User: A tyrosine on a largely nonpolar helix stands out at this site on the target, a bacterial Gfo/Idh/MocA-like oxidoreductase N-terminal domain-containing protein.

Target sequence: MRKITILMIGLGRIGGKFYEQFTQMNSENIEIIGISEPNRDNPLLDDAQDRGIPNFPDFEEALDQFGSEIDIIMDTSNRAELKQAIRQALQERKNQHTVLVPMVVDYLMWYLLPGSEAIPQSHHENIGY

Starting minibinder, 63 residues: SIYVFILSLDMDEPEYRDAVYAMLDFAKPNGKGGKIDEAAMERRRREDPDVRRFVDRMRAFLQ

Backbone model:
């Protein structure tokens, strides 16, 4: 089974936890193929560099470089305007392969992460609607 | 792993959307993270065909 390739957009509190879990899993069928983190002070950027994972502060550059090599885009920012921009960028490139993960699926995976209870939820009951 | 199962789904399929919301309910109440309330999941599996289909596919995948 080929690894599922992920572009991780944002390495904040939630995205950073997914980054750490998926990179530490090793030999799983999941691979972070790239990240898009504009904050140069984010300490996970050093880890990404050590692992050979490229950072694209502008996510569209990752779409240009990888195209349909990206199976999944994860954006855990809860910003609707960013999600719309991602969908538009995929449509403009006629990319029918790459899937942007719905927010409710992000939250399902969040609560299934080991130790997720130790990371505060950023929102009330109104998630993913 | 369960992450591979979830990420391999055709997330645009309507049958998965309702099941994902139900699974989120089973995951949230544990307070332990990384665990599913198995009793609640089994009860909903009996009551809801969309949950049944999702859970049965998940179990077959993770086998």

How do the two fit together?

Model: That tyrosine is the target's Tyr111, on a helix that also presents Val104, Leu108, Met109 and Leu112. The binder's first helix meets this surface with Ile2, Tyr3, Ile6 and Leu7, and its second with Val20, Tyr21, Met23, Leu24 and Lys28. All structures and effects here come from computation, not experiment. Each variant is compared with the parent sequence, meaning the best design up to that point.

User: What does mutating the binder's serine 1 to lysine do?

Model: It is predicted to weaken binding severely. Ser1, at the start of the chain, only grazes the target's Met25, yet with lysine the binder cannot be placed reliably. That faint original contact does not explain so large a loss.

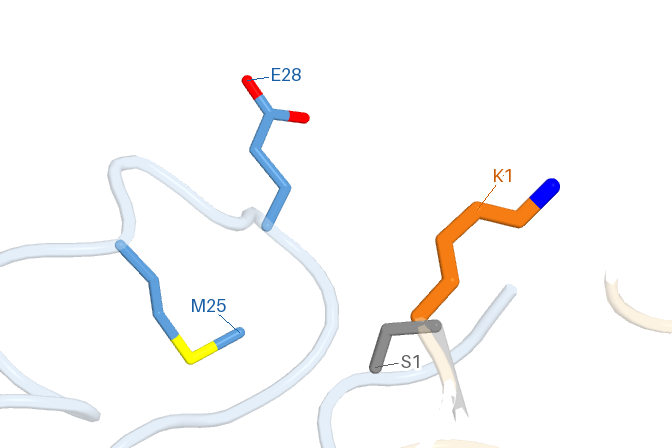
Serine 1 to lysine near target Met25 and Glu28, with the old side chain gray, the new one orange and target residues blue. In every panel, a dashed line is a polar contact in that particular model; the text goes by what most predictions agree on, which may be fewer bonds.

User: And methionine 23 to phenylalanine?

Model: Computed binding drops sharply. Met23, in the second helix, rests against the target's Leu108, and the variant has no dependable bound arrangement. A rigid ring may not fit where a flexible chain does.

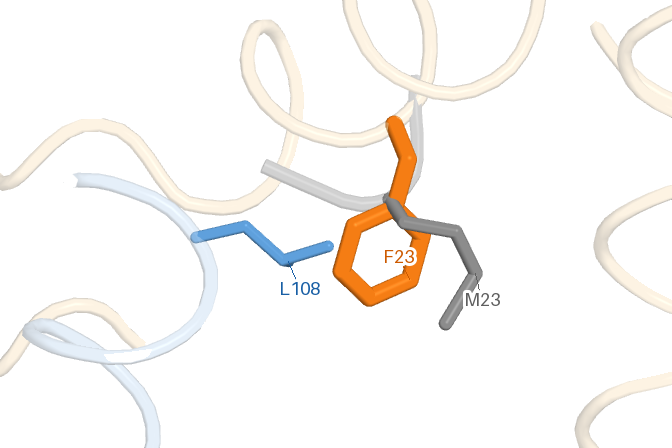
Methionine 23 to phenylalanine beside target Leu108.

User: What about glycine 33 to arginine?

Model: Predicted binding is about the same. This loop glycine brushes the target's Tyr111, Leu113 and Ser116, whereas arginine lies against Gly115. The binder's Met11 gains a backbone hydrogen bond to target Tyr129, but its Gly34 loses one to target Leu113 and its Leu7 leaves target Ile4, so the changes may cancel.

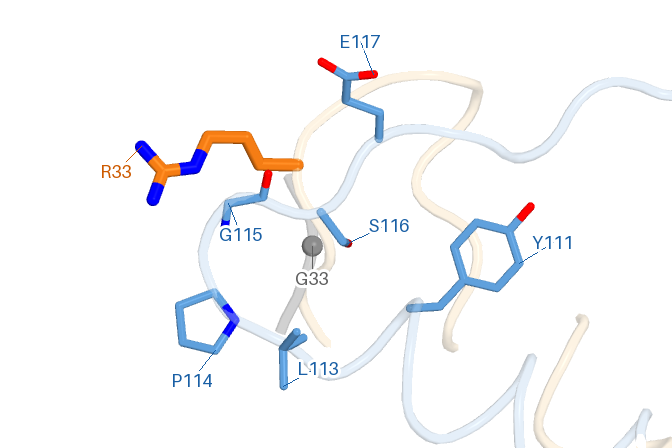
Glycine 33 to arginine with target Tyr111, Leu113, Gly115 and Ser116.

User: How does glycine 34 to asparagine fare?

Model: Computed binding hardly moves. Gly34 makes backbone hydrogen bonds from the loop to the target's Tyr111 and Leu113. Asparagine instead leans on Tyr111 and hydrogen-bonds to target Ser116, apparently an even trade.

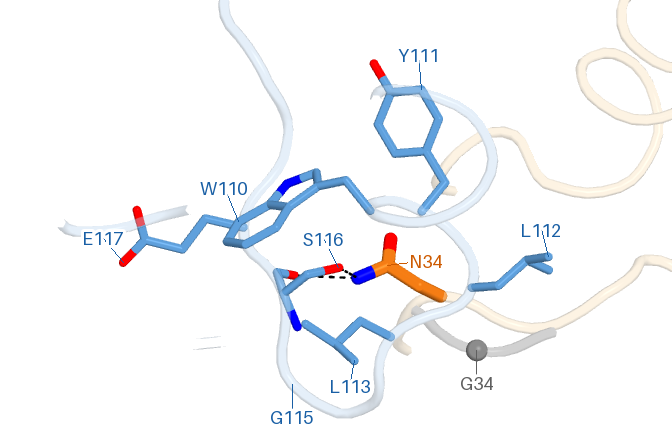
Glycine 34 to asparagine with target Tyr111, Leu113 and Ser116.

User: And lysine 35 to asparagine?

Model: It is expected to make little difference. Lys35 skims the target's Tyr111, while asparagine hydrogen-bonds to the backbone of Tyr111 and Leu113. The binder's neighboring Gly34 loses its own bond to Leu113, which suggests that the loop merely redistributes its contacts.

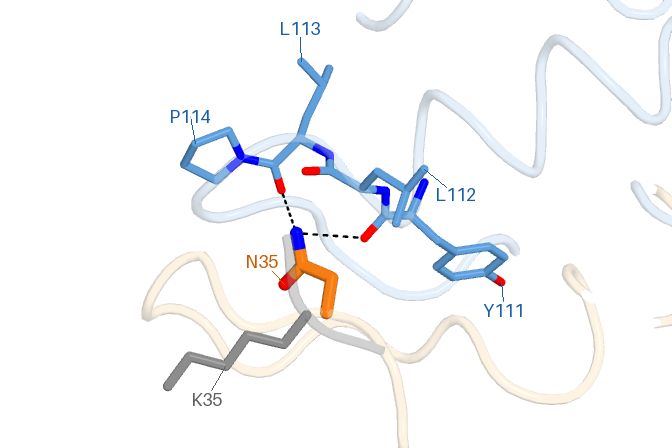
Lysine 35 to asparagine with target Tyr111, Leu112, Leu113 and Pro114.

User: What happens with leucine 24 to lysine?

Model: This variant is predicted to bind worse. Leu24, in the second helix, nestles among the target's Tyr107, Leu108 and Tyr111. Lysine gives these up and scarcely reaches target Val104, probably because a charged tip is costly to bury among nonpolar groups.

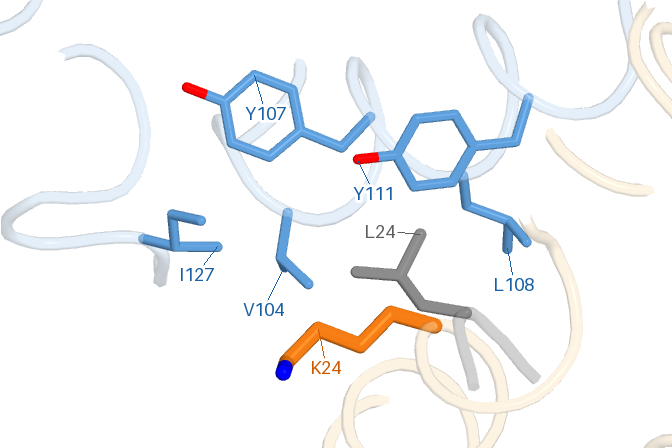
Leucine 24 to lysine among target Val104, Tyr107, Leu108 and Tyr111.

User: What does glycine 33 to alanine do?

Model: Computed binding stays level, so the starting design remains the parent sequence. Alanine turns glycine's light contact with the target's Tyr111 and Ser116 into closer packing, but the binder's Gly34 again loses its bond to target Leu113. Position 33 seems to accept a small or large side chain without benefiting.

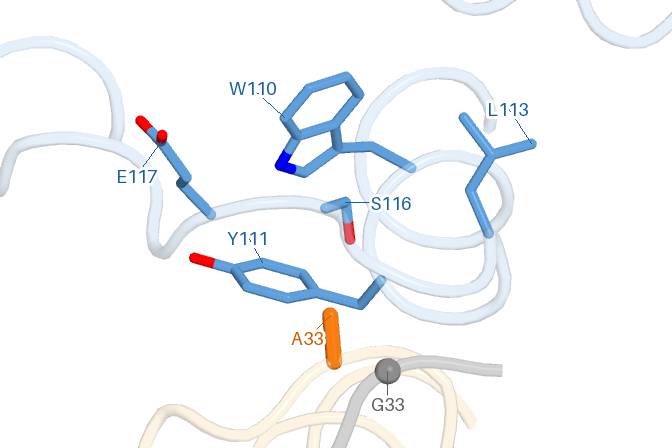
Glycine 33 to alanine with target Tyr111, Leu113 and Ser116.

User: And glycine 31 to valine?

Model: It is predicted to strengthen binding greatly, and this variant becomes the parent sequence. Glycine sits loosely by the target's Glu117, and valine just as loosely by Tyr111 and Leu112. Elsewhere, binder Leu24, Ala27 and Lys28 gain contact with target Val104, Tyr111 and His124 respectively, while binder Ile6 and Leu24 leave target Leu108. Valine allows fewer backbone shapes than glycine, so it may steady the loop and reseat the adjoining helix.

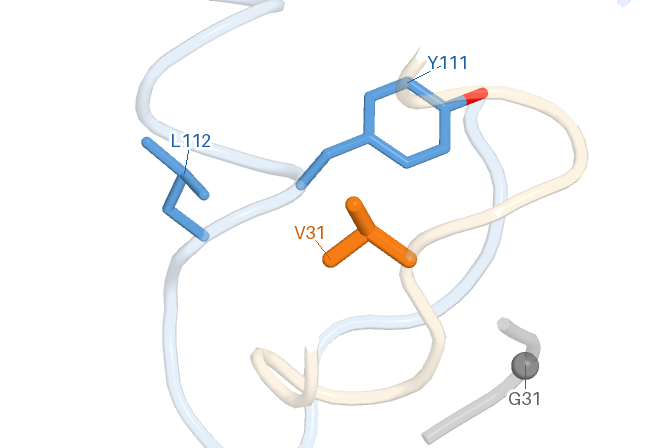
Glycine 31 to valine near target Tyr111 and Leu112, with the old binder laid onto the new pose.

User: With Val31 in place, what does methionine 23 to phenylalanine do?

Model: It is again expected to hurt badly. Phenylalanine keeps methionine's contact with the target's Leu108, but binder Val20, Tyr21 and Ala27 part from target Val105, Tyr129 and Tyr111 respectively. The ring plausibly pushes the second helix out of position.

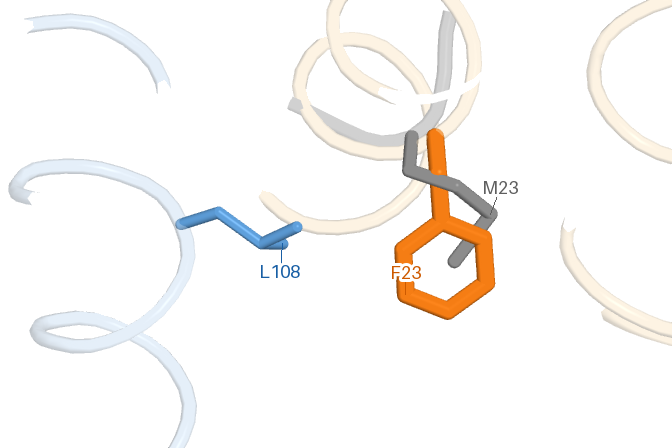
Methionine 23 to phenylalanine next to target Leu108.

User: What about alanine 19 to serine?

Model: Computed binding goes up, and Ser19 joins Val31 in the parent sequence. Neither residue at this second-helix position has a lasting contact with the target, so the contacts leave the gain unexplained.

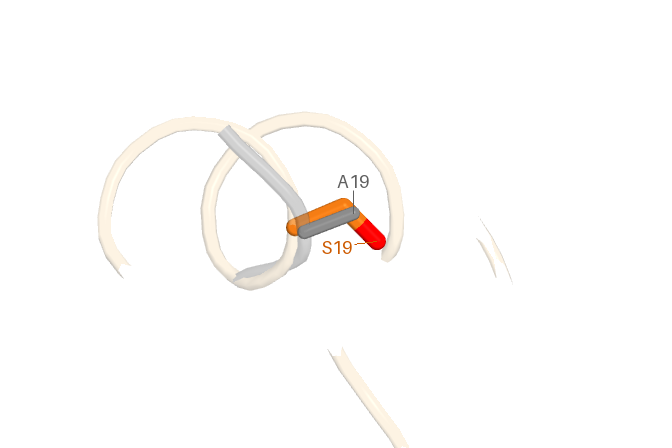
Alanine 19 to serine, with no target residue close enough to draw.

User: How does leucine 24 to histidine fare?

Model: The mutation is predicted to impair binding. Leu24 now lies against the target's Val104, Tyr107 and Tyr111. Histidine hydrogen-bonds to Tyr111 and reaches target Ile127, but loses Tyr107. Together with lysine, this suggests that nonpolar fit matters more here than an added polar interaction.

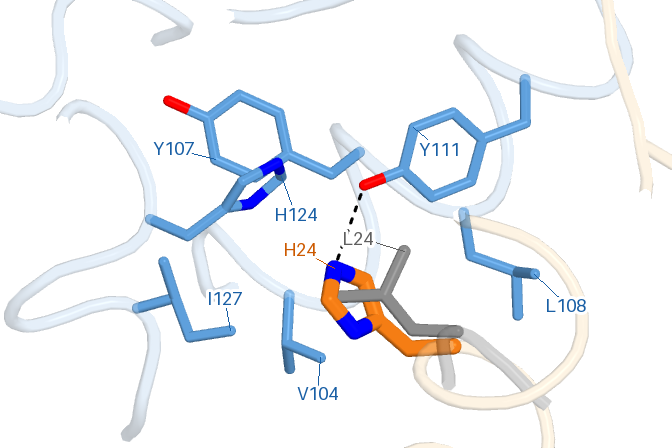
Leucine 24 to histidine among target Val104, Tyr107, Tyr111 and Ile127.

User: And methionine 11 to glutamate?

Model: Computed binding falls steeply. Met11, in the loop after the first helix, touches the target's Val101 and makes a backbone hydrogen bond to Tyr129. Glutamate loses both interactions and simply rests against Tyr129. Its charge likely suits the nonpolar patch around Val101 poorly.

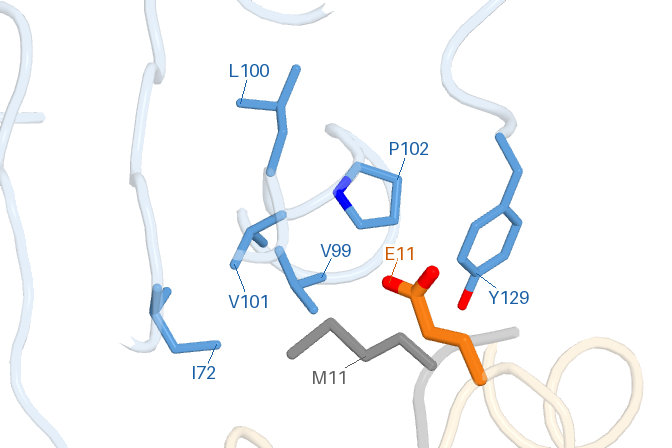
Methionine 11 to glutamate with target Val99, Val101, Pro102 and Tyr129.

User: What does phenylalanine 61 to aspartate do?

Model: It is expected to hurt. Phe61, in the fourth helix, contacts the target's Met1, whereas aspartate only just reaches Arg2. The binder's Tyr3 also loses its packing with target Leu112 and its hydrogen bond to Leu113, so removing the ring may disturb how the first helix sits.

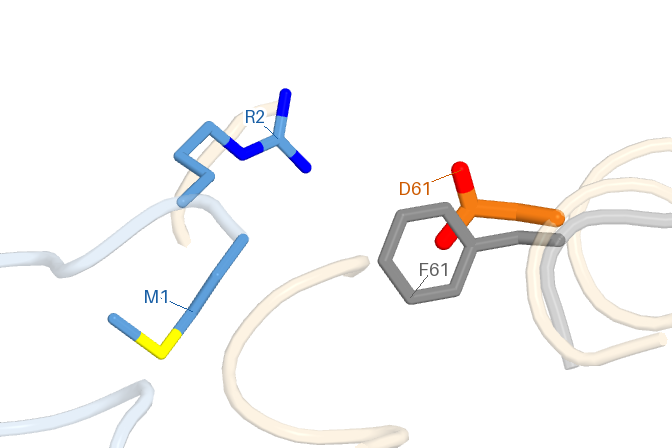
Phenylalanine 61 to aspartate near target Met1 and Arg2.

User: And phenylalanine 54 to isoleucine?

Model: The variant is predicted to bind much worse. Phe54 extends from the fourth helix to the target's Leu108, while isoleucine keeps no regular contact. Binder Met11 and Phe61 also lose target Val101 and Met1 respectively. Being nonpolar seems insufficient here without the ring's reach and shape.

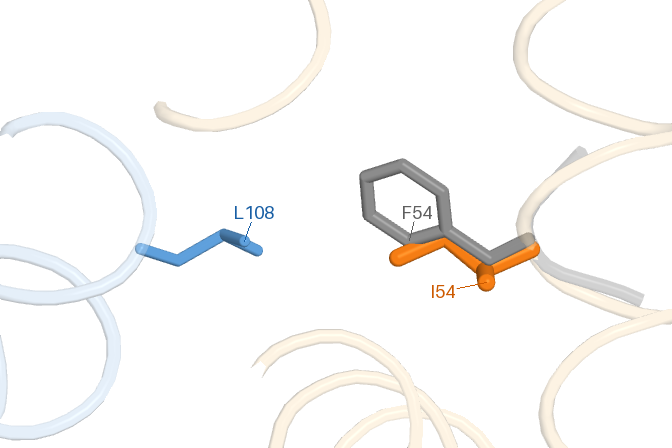
Phenylalanine 54 to isoleucine beside target Leu108.

User: What happens with valine 31 to glycine?

Model: Computed binding goes down by a wide margin, so Val31 stays. Light contact with the target's Tyr111 and Leu112 gives way to light contact with Glu117 and Ala118. Binder Ala27 leaves Tyr111, and binder Gly33 loses a backbone hydrogen bond to target Gly115. This supports the idea that valine organizes its neighbors.

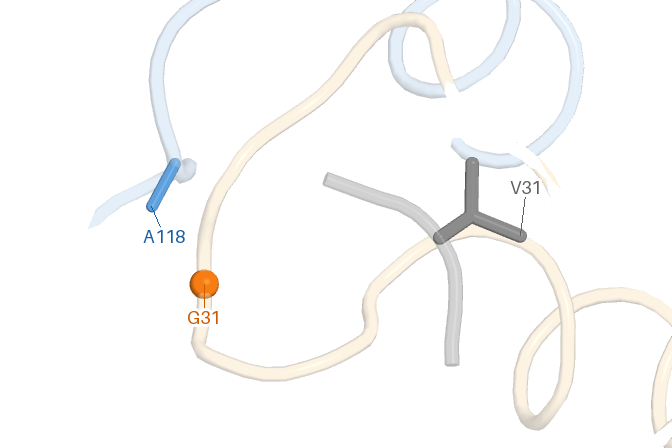
Valine 31 to glycine near target Ala118, with the old binder laid onto the new pose.

User: What about tyrosine 3 to phenylalanine?

Model: It is predicted to improve binding, and Phe3 enters the parent sequence. Either ring reaches from the first helix to the target's Gln21, Phe22, Met109, Leu112 and Leu113. Tyrosine's hydrogen bonds to the backbone of Leu112 and Leu113 disappear, while binder Val31 settles against target Tyr111. In this mostly nonpolar pocket, those bonds may not repay the cost of stripping water from the hydroxyl.

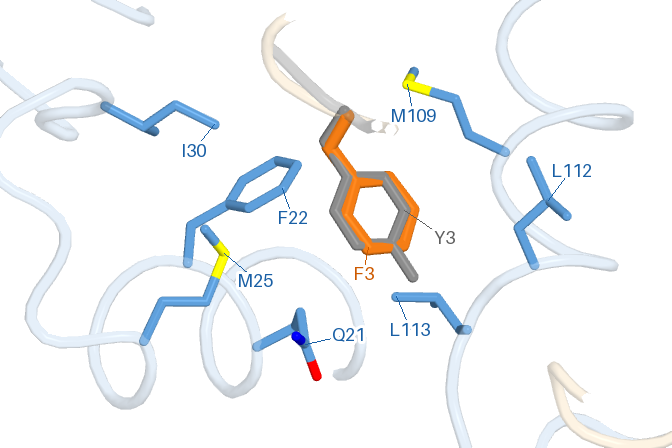
Tyrosine 3 to phenylalanine among target Gln21, Phe22, Met109, Leu112 and Leu113.

User: And arginine 17 to serine?

Model: This is predicted to weaken binding. Both residues touch the target's Tyr129 from the second helix, but with serine the binder's Tyr21 no longer lies against that tyrosine. Arginine's long side chain may help hold the two rings together.

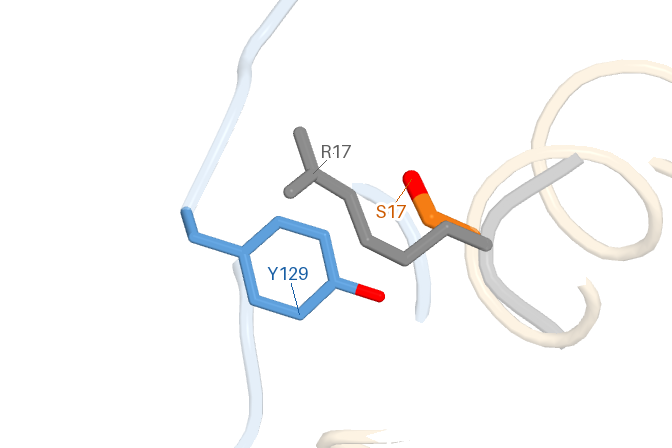
Arginine 17 to serine beside target Tyr129.

User: What does leucine 7 to glycine do?

Model: It is expected to hurt greatly. Leu7, in the first helix, presses against the target's Met109, and with glycine no trustworthy placement emerges. Glycine removes the nonpolar side chain and tends to destabilize helices, and either effect could contribute.

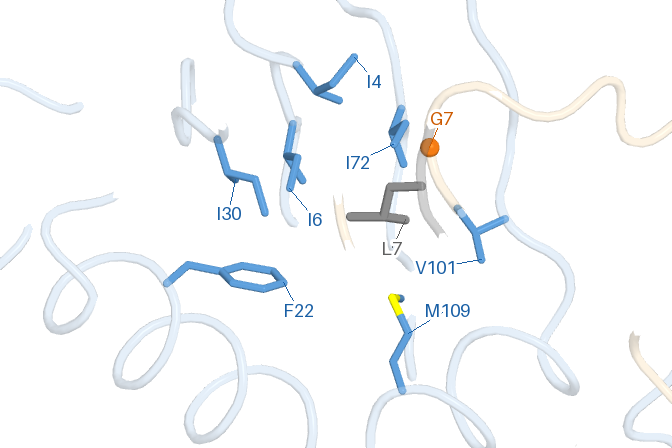
Leucine 7 to glycine with target Ile4, Phe22, Ile30, Val101 and Met109.

User: Which design comes out best overall?

Model: The one carrying glycine 31 to valine, alanine 19 to serine and tyrosine 3 to phenylalanine. It is predicted to bind far better than the starting design, and its interface is modelled with confidence.

Final sequence: SIFVFILSLDMDEPEYRDSVYAMLDFAKPNVKGGKIDEAAMERRRREDPDVRRFVDRMRAFLQ

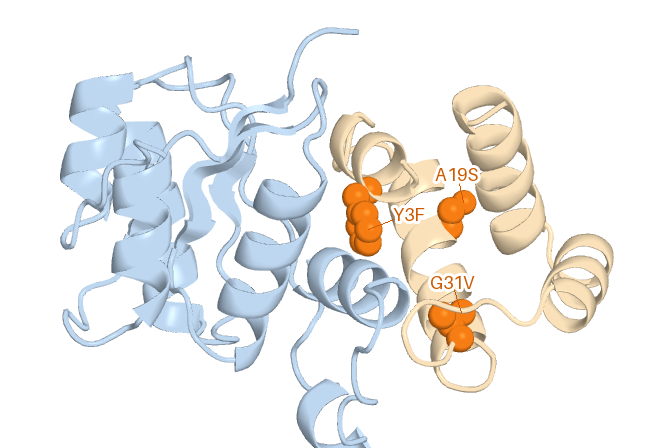
The whole final complex, with the target pale blue, the binder pale orange and the side chains that differ from the start as orange spheres.

User: So what does this target want from a binder?

Model: The predictions favor well-fitted nonpolar side chains around the target helix bearing Tyr111. On the binder, that means Phe3 without a hydroxyl and Leu7 against target Met109, Met11 by target Val101, flexible Met23 and aromatic Phe54 on target Leu108, and Leu24 against target Tyr107 and Tyr111. They also favor the binder's long Arg17 by target Tyr129, Phe61 over aspartate, Val31 in the loop and, for reasons the contacts do not show, Ser19.

They disfavor charged or polar replacements at binder positions 11 and 24, phenylalanine at 23, isoleucine at 54, lysine at 1, and glycine at 7 or 31. The mutations at loop positions 33 to 35 leave computed binding about level, so a new contact or hydrogen bond is worth weighing against whatever it displaces.